Design review of a minibinder against a DUF1643 domain-containing protein

The site on this alphaproteobacterial DUF1643 domain-containing protein posed a problem of mixed chemistry. Proline, leucine, valine and tyrosine lay among arginines and acidic residues, so the 70-residue binder had to cover nonpolar surface while accommodating the charges beside it. All structures and binding effects here were computed, and would need confirming by experiment.

Target sequence: MIEREHSADGVTSRAYYSPCERYRYGLERVWGQGPSLLYVMLNPSTADELRNDPTIERCQRRAVQLGFGAMRIANLFAWRATRPEDLRKARAPVGTENDALLRAWHDQADMTLAAWGVHGALMGRGPALAAALPGVLHHLGLTRDGHPRHPLYVSYKVAPAPWPEAERYPVTPARIAGG

Starting binder: DDDDDDDEFDDAPSEEERDELLRELAALLVEFARRGEDPLSLLVAEAAYYFRKRHADRLRRFAEEELAAQ

Computed backbone of the complex, before any changes:
Amino acid sequence: MIEREHSADGVTSRAYYSPCERYRYGLERVWGQGPSLLYVMLNPSTADELRNDPTIERCQRRAVQLGFGAMRIANLFAWRATRPEDLRKARAPVGTENDALLRAWHDQADMTLAAWGVHGALMGRGPALAAALPGVLHHLGLTRDGHPRHPLYVSYKVAPAPWPEAERYPVTPARIAGG
Amino acid sequence: DDDDDDDEFDDAPSEEERDELLRELAALLVEFARRGEDPLSLLVAEAAYYFRKRHADRLRRFAEEELAAQ
């Protein structure tokens, strides 16, 4: 991975890219001491180590209001695209390093917010990741089909709520294993 | 029916809560437009890419109201 760093206005930022830079695996902002918040969203858009886009701005403001000192952004897909249509056209949108970085950042986070939205259905990625991540997840609300809402579309008044494993994309009740 | 798809926005609990969200988002987009990085119309279009045209139009109207109020 290529790592880029930028510091301004009391905030240290880092972003992690593939060598070809078509993938951004992670984005980090550190502005204080305190717990760290991991957002897991759909895919990177235009934000980078130098500047926010509206989504990342709302993510940062929410993290500050909740009392966090740092945030990290990981994604279901590391492919950089502003339009979901372009994401759907990408041949290998996940990126080879994505699952490893995402799991490591989840293990390090004080809270993980699942926040990939309705398009997390693409390639079954949202359900697959929700099943694969151990431990506690949170969300900012669930859509009709059970997807954790994207932060851009959620009021700052909404507090994170726990997302227990039984509520993550429920299907037929599990059978009792073994005898 | 065209309204059977799951949607980030149409799952909001009420119209009043939906309007409150659109006003919060509008205030942010106006702030970004004032920084001079992108015109407000582009920011609204990108923010509203996936929700119905009626919500995008309301977002634009709220953003215009926010700009005028400041």

Each round made one replacement in the template, the best binder up to that point.

Round 1. Histidine went in place of Arg35, which lay in the binder's first helix near the like-charged target Arg61. The predicted effect on binding, judged against the template, was neutral. His35 made no lasting contact, suggesting that relieving this repulsion was worth little by itself.

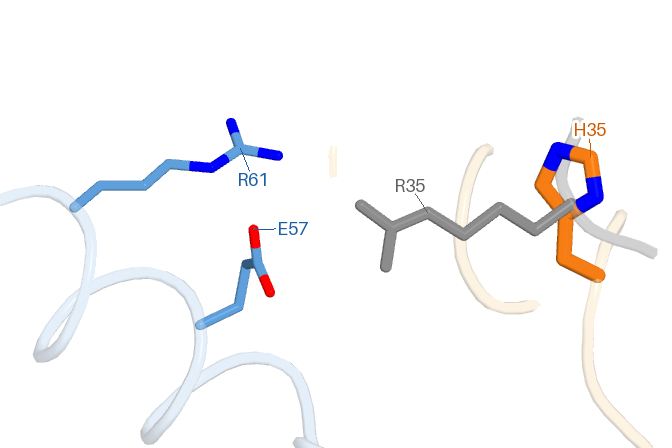
Histidine in place of Arg35 near target Glu57 and Arg61, with the old side chain gray, the new one orange and target residues blue. Throughout, dashed lines are the polar contacts of just the one model drawn; the description keeps to bonds found in a majority of the models.

Round 2. Isoleucine went in place of Leu25, a first-helix residue resting against target Leu152. Computed scoring placed it above the template, and it was carried forward. Ile25 reached both Leu152 and Tyr153 of the target, so branching nearer the backbone probably suited this nonpolar patch.

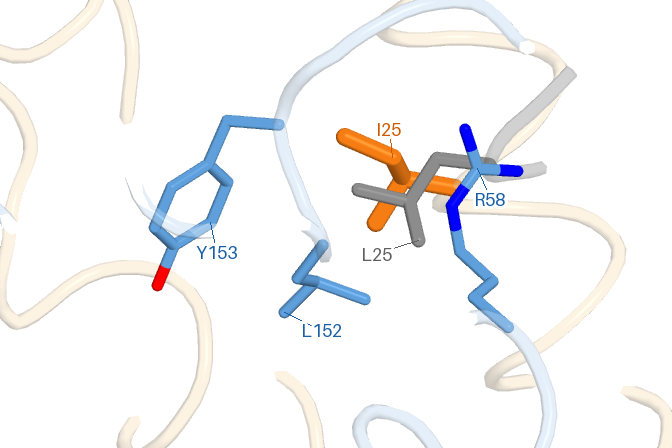
Isoleucine in place of Leu25, with target Arg58, Leu152 and Tyr153.

Round 3. Alanine went in place of Asp5, whose backbone, in the binder's opening loop, hydrogen-bonded to target Arg144. With the template as the baseline, predicted affinity stayed about the same. Ala5 only grazed that arginine, so the original contact seemed dispensable.

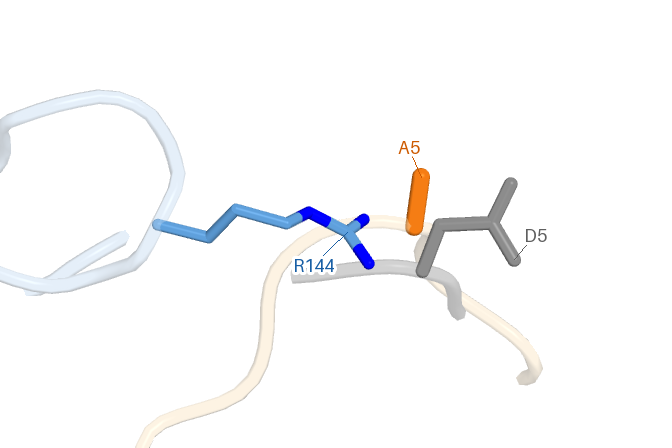
Alanine in place of Asp5, with target Arg144.

Round 4. Lysine went in place of Glu24, which formed a salt bridge from the first helix to target Arg58. The modelled effect on binding was a large reduction. Lys24 found no stable partner, and the bridge from binder Glu31 to target Arg61 also disappeared, along with some nonpolar contacts. Reversing the charge beside these arginines probably unsettled the helix's fit.

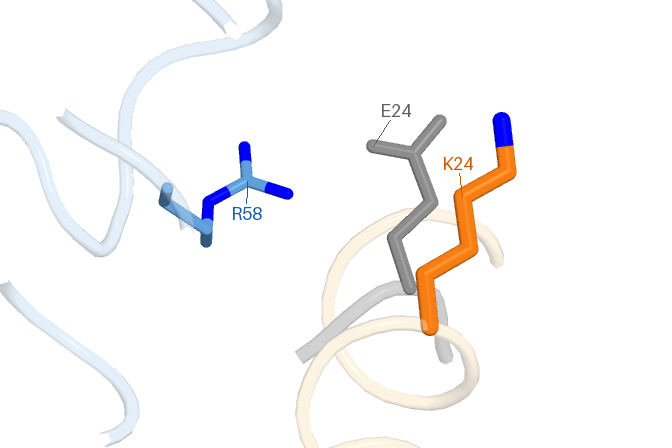
Lysine in place of Glu24, with target Arg58.

Round 5. Tryptophan went in place of Ile25, which touched target Leu152 and Tyr153. The prediction placed it level with the template. Trp25 lay against target Pro54, Arg58 and Leu152 and hydrogen-bonded to that leucine's backbone. The binder shifted, however, and its Asp6 lost hydrogen bonds to target Thr143, Arg144 and Asp145, so gains and losses may have cancelled.

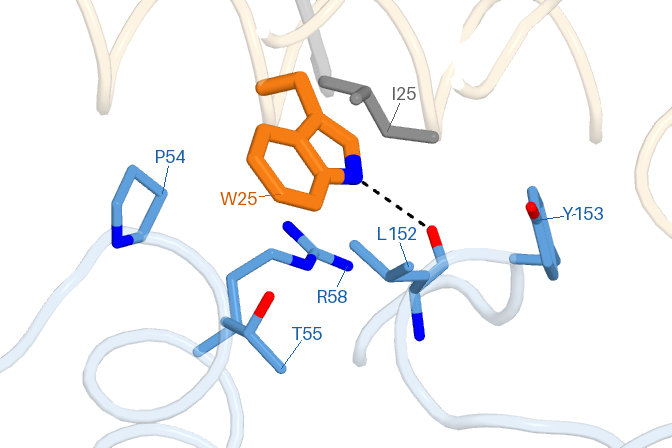
Tryptophan in place of Ile25, with target Pro54, Arg58, Leu152 and Tyr153.

Round 6. Histidine went in place of Glu46, a second-helix residue hydrogen-bonded to target Ser45. Expected affinity remained at the template's baseline. His46 leaned on target Thr82 instead, apparently an even trade.

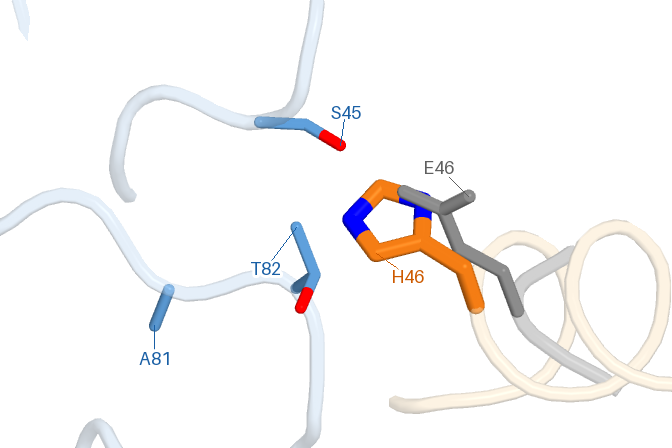
Histidine in place of Glu46, with target Ser45, Ala81 and Thr82.

Round 7. Threonine went in place of Phe32, whose ring extended from the first helix over target Asn52, Asp53, Pro54 and Glu57. Judged against the template, the predicted effect was a reduction in binding. Thr32 merely brushed the proline, and binder Glu31 lost its bridge to target Arg61. Threonine was probably too short to cover this surface.

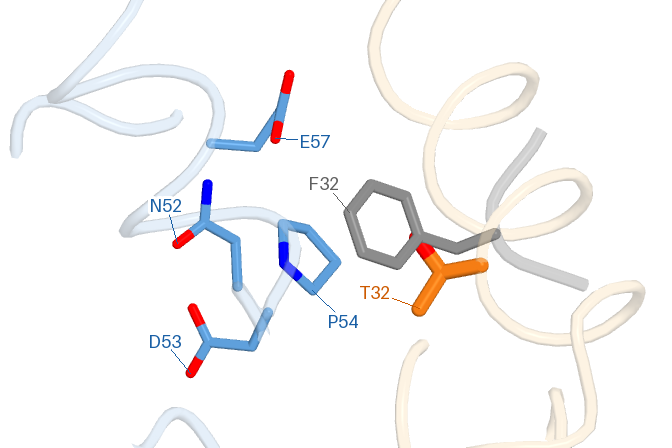
Threonine in place of Phe32, with target Asn52, Asp53, Pro54 and Glu57.

Round 8. Glutamine went in place of Glu46, the hydrogen-bond partner of target Ser45. Computed scoring put it level with the template. Gln46 made only glancing contact with target Thr82, suggesting that neither the charge nor the original bond was essential.

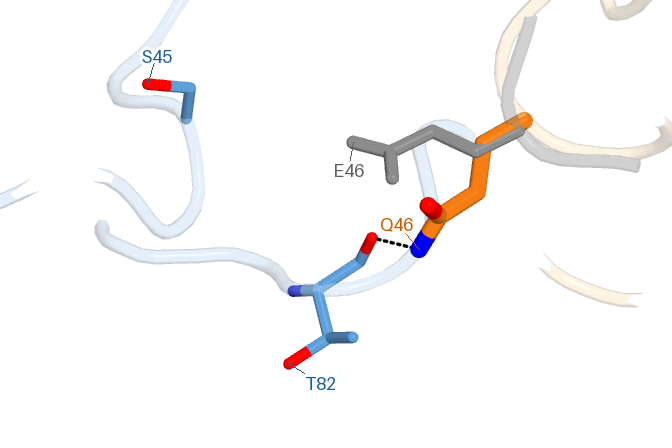
Glutamine in place of Glu46, with target Ser45 and Thr82.

Round 9. Serine went in place of Asp3, which had no persistent target contact in the opening loop. The replacement kept modelled affinity at baseline. Ser3 was equally unengaged, probably lying too far from the target to matter.

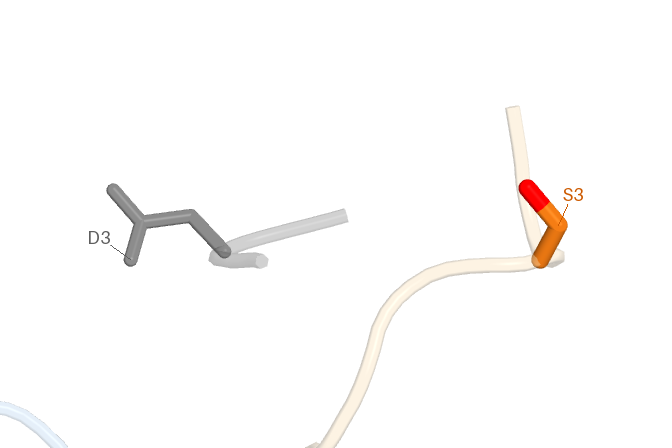
Serine in place of Asp3, with the old binder laid onto the new pose and no target residue near enough to draw.

Round 10. Glutamate went in place of Asp5, which bonded through its backbone to target Arg144. The computed effect on binding was neutral. Glu5 scarcely reached the arginine, much like alanine earlier, so side-chain length and charge seemed unimportant here.

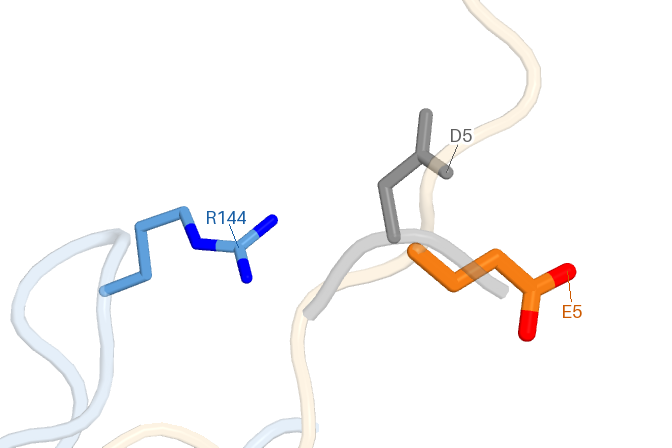
Glutamate in place of Asp5, with target Arg144.

Round 11. Phenylalanine went in place of Ala47, whose backbone in the second helix hydrogen-bonded to target Tyr153. The prediction placed it below the template. Phe47 pressed against target Pro54 and Leu152, while the binder moved and its Asp6 lost hydrogen bonds. The ring may have been too bulky to fit without displacing the binder.

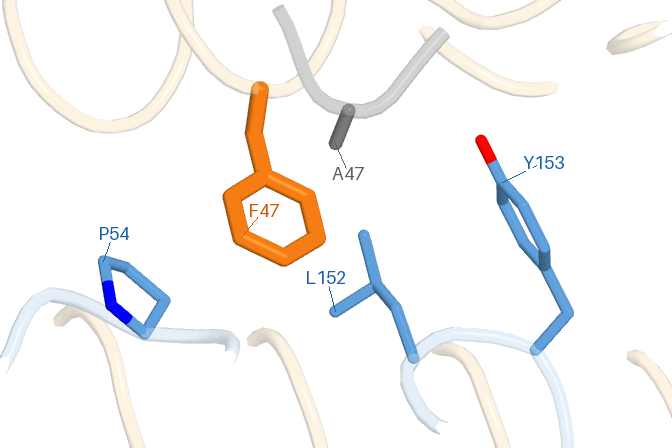
Phenylalanine in place of Ala47, with target Pro54, Leu152 and Tyr153.

Round 12. Leucine went in place of Tyr49, a second-helix residue lying against target Pro84 and His119. With the template as the baseline, this lowered predicted affinity. Leu49 met target Arg83 instead, and a salt bridge to target Arg51 passed from binder Glu37 to Asp38. The broader aromatic ring probably spanned these target loops better.

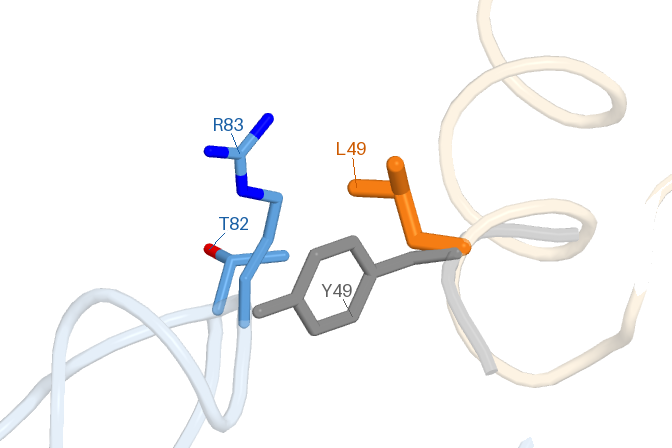
Leucine in place of Tyr49 near target Thr82 and Arg83, with the old binder laid onto the new pose.

Round 13. Leucine went in place of Glu46, which hydrogen-bonded to target Ser45. The expected effect on binding was a reduction. Leu46 held no steady contact, and binder Asp6 lost hydrogen bonds. Since histidine and glutamine had been tolerated, the position appeared to prefer a polar side chain, charged or not.

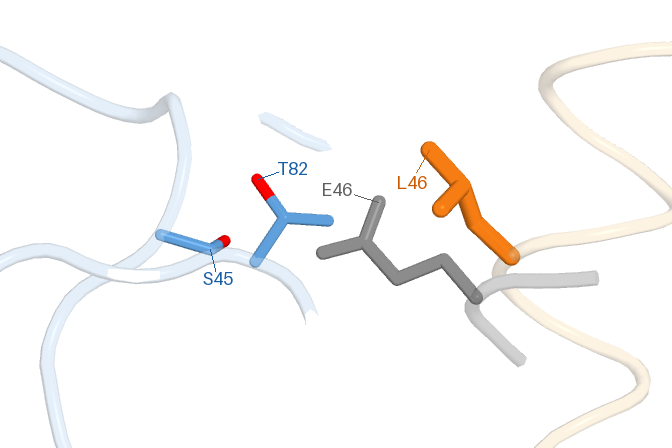
Leucine in place of Glu46, with target Ser45 and Thr82.

Round 14. Tyrosine went in place of Pro13, a loop residue just before the first helix with no lasting target contact. Computed scoring placed it above the template, and it was kept alongside Ile25. Tyr13 lightly touched target Tyr153, Val154 and Ser155, while binder Asp11 lost a salt bridge to target Arg149. These contacts did not clearly explain the gain, though removing proline may have freed the loop.

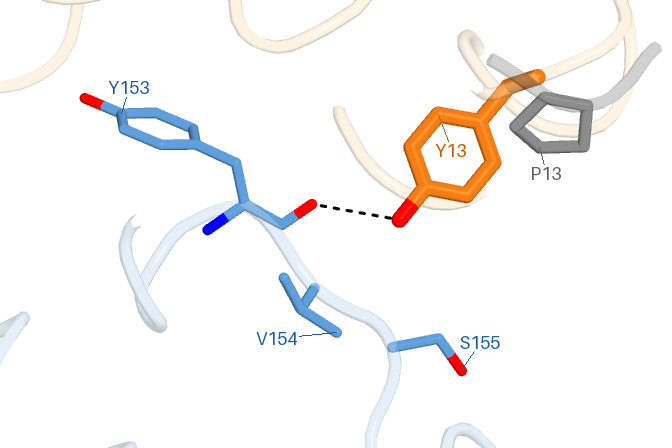
Tyrosine in place of Pro13, with target Tyr153, Val154 and Ser155.

Round 15. Glutamate went in place of Phe9, an opening-loop residue resting on target Tyr153. Relative to the template, this lowered modelled affinity. Glu9 found no steady partner, and binder Asp4 and Asp6 lost hydrogen bonds to the target. The aromatic contact had probably helped anchor the loop.

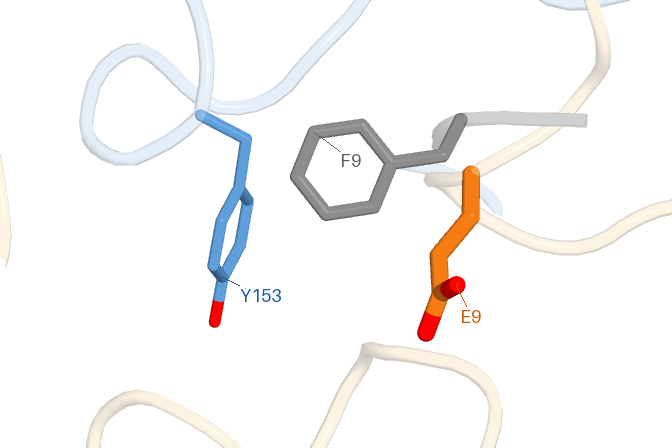
Glutamate in place of Phe9, with target Tyr153.

Round 16. Methionine went in place of Phe32, which covered target Asn52, Asp53, Pro54 and Glu57. The predicted effect on binding was a large improvement, and this design became the template. Met32 touched the same residues, but its helix made new contacts: binder Glu24 hydrogen-bonded to the backbone of target Tyr156, binder Leu28 met target Arg61, and binder Arg35 formed a salt bridge with target Glu57. Some contacts of binder Asp4 and Asp6 were lost. A long, flexible side chain may have supplied the coverage that threonine lacked while letting the helix settle better than a rigid ring did.

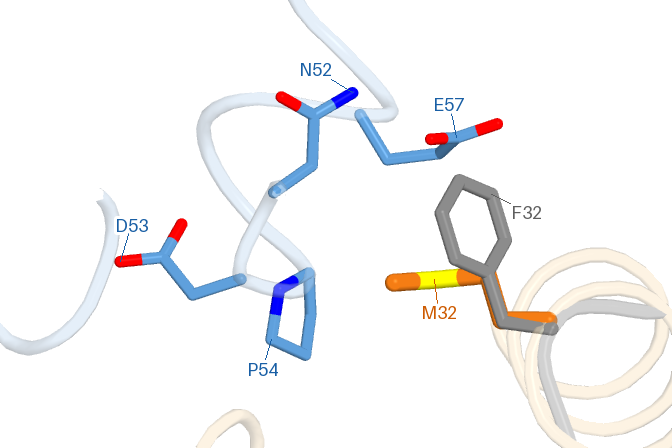
Methionine in place of Phe32 near target Asn52, Asp53, Pro54 and Glu57, with the old binder laid onto the new pose.

Round 17. Glutamate went in place of Phe9, now in the Met32 template, where the ring still lay on target Tyr153. The prediction placed it below the template. Glu9 only skimmed target Arg149 and Tyr153, suggesting that a nearby positive charge could not make up for the lost aromatic packing.

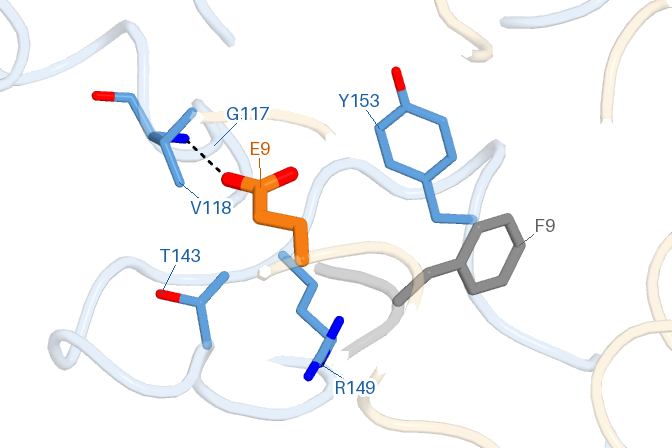
Glutamate in place of Phe9, with target Val118, Thr143, Arg149 and Tyr153.

The best design came from round 16 and carried tyrosine in place of Pro13, isoleucine in place of Leu25 and methionine in place of Phe32. It was predicted to bind far better than the starting binder, and its interface was modelled with confidence.

Final binder: DDDDDDDEFDDAYSEEERDELLREIAALLVEMARRGEDPLSLLVAEAAYYFRKRHADRLRRFAEEELAAQ

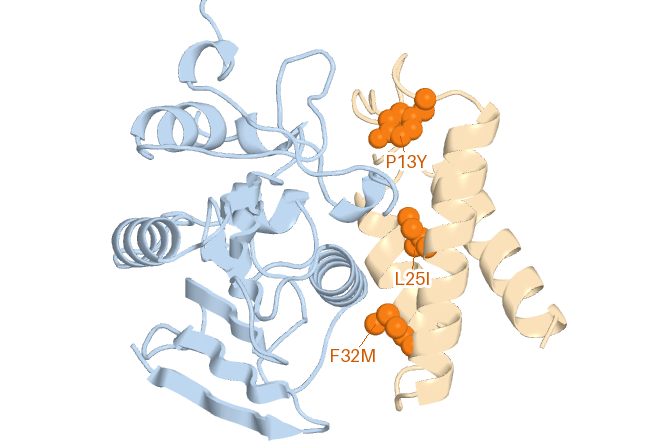
The final complex, with the target pale blue, the binder pale orange and the side chains that differ from the start as orange spheres.

The predictions favored nonpolar cover over two patches of the target. Around target Leu152, Tyr153 and Val154, the binder used Phe9, Leu21, Ile25, Tyr50 and Phe51, with isoleucine or tryptophan preferred to leucine at position 25. Binder Tyr13 finished with hydrogen bonds to target Arg149 and the backbone of target Tyr153. Around target Pro54, the preference was for flexible methionine at binder position 32 and small alanine at 47, beside the untested Leu29 and Leu43.

Around these patches, the predictions favored an acid at binder position 24 facing target Arg58, a polar residue at 46 and an aromatic ring at 49. Binder Glu20, Glu31 and Asp38 also paired with target Lys157, Arg61 and Arg51, respectively, though none was varied, and binder positions 3, 5 and 35 tolerated what was tried. The replacements to avoid, by these estimates, were a short polar residue at 32, an acid at 9, a bulky ring at 47, leucine at 46 or 49 and, above all, a positive charge at 24.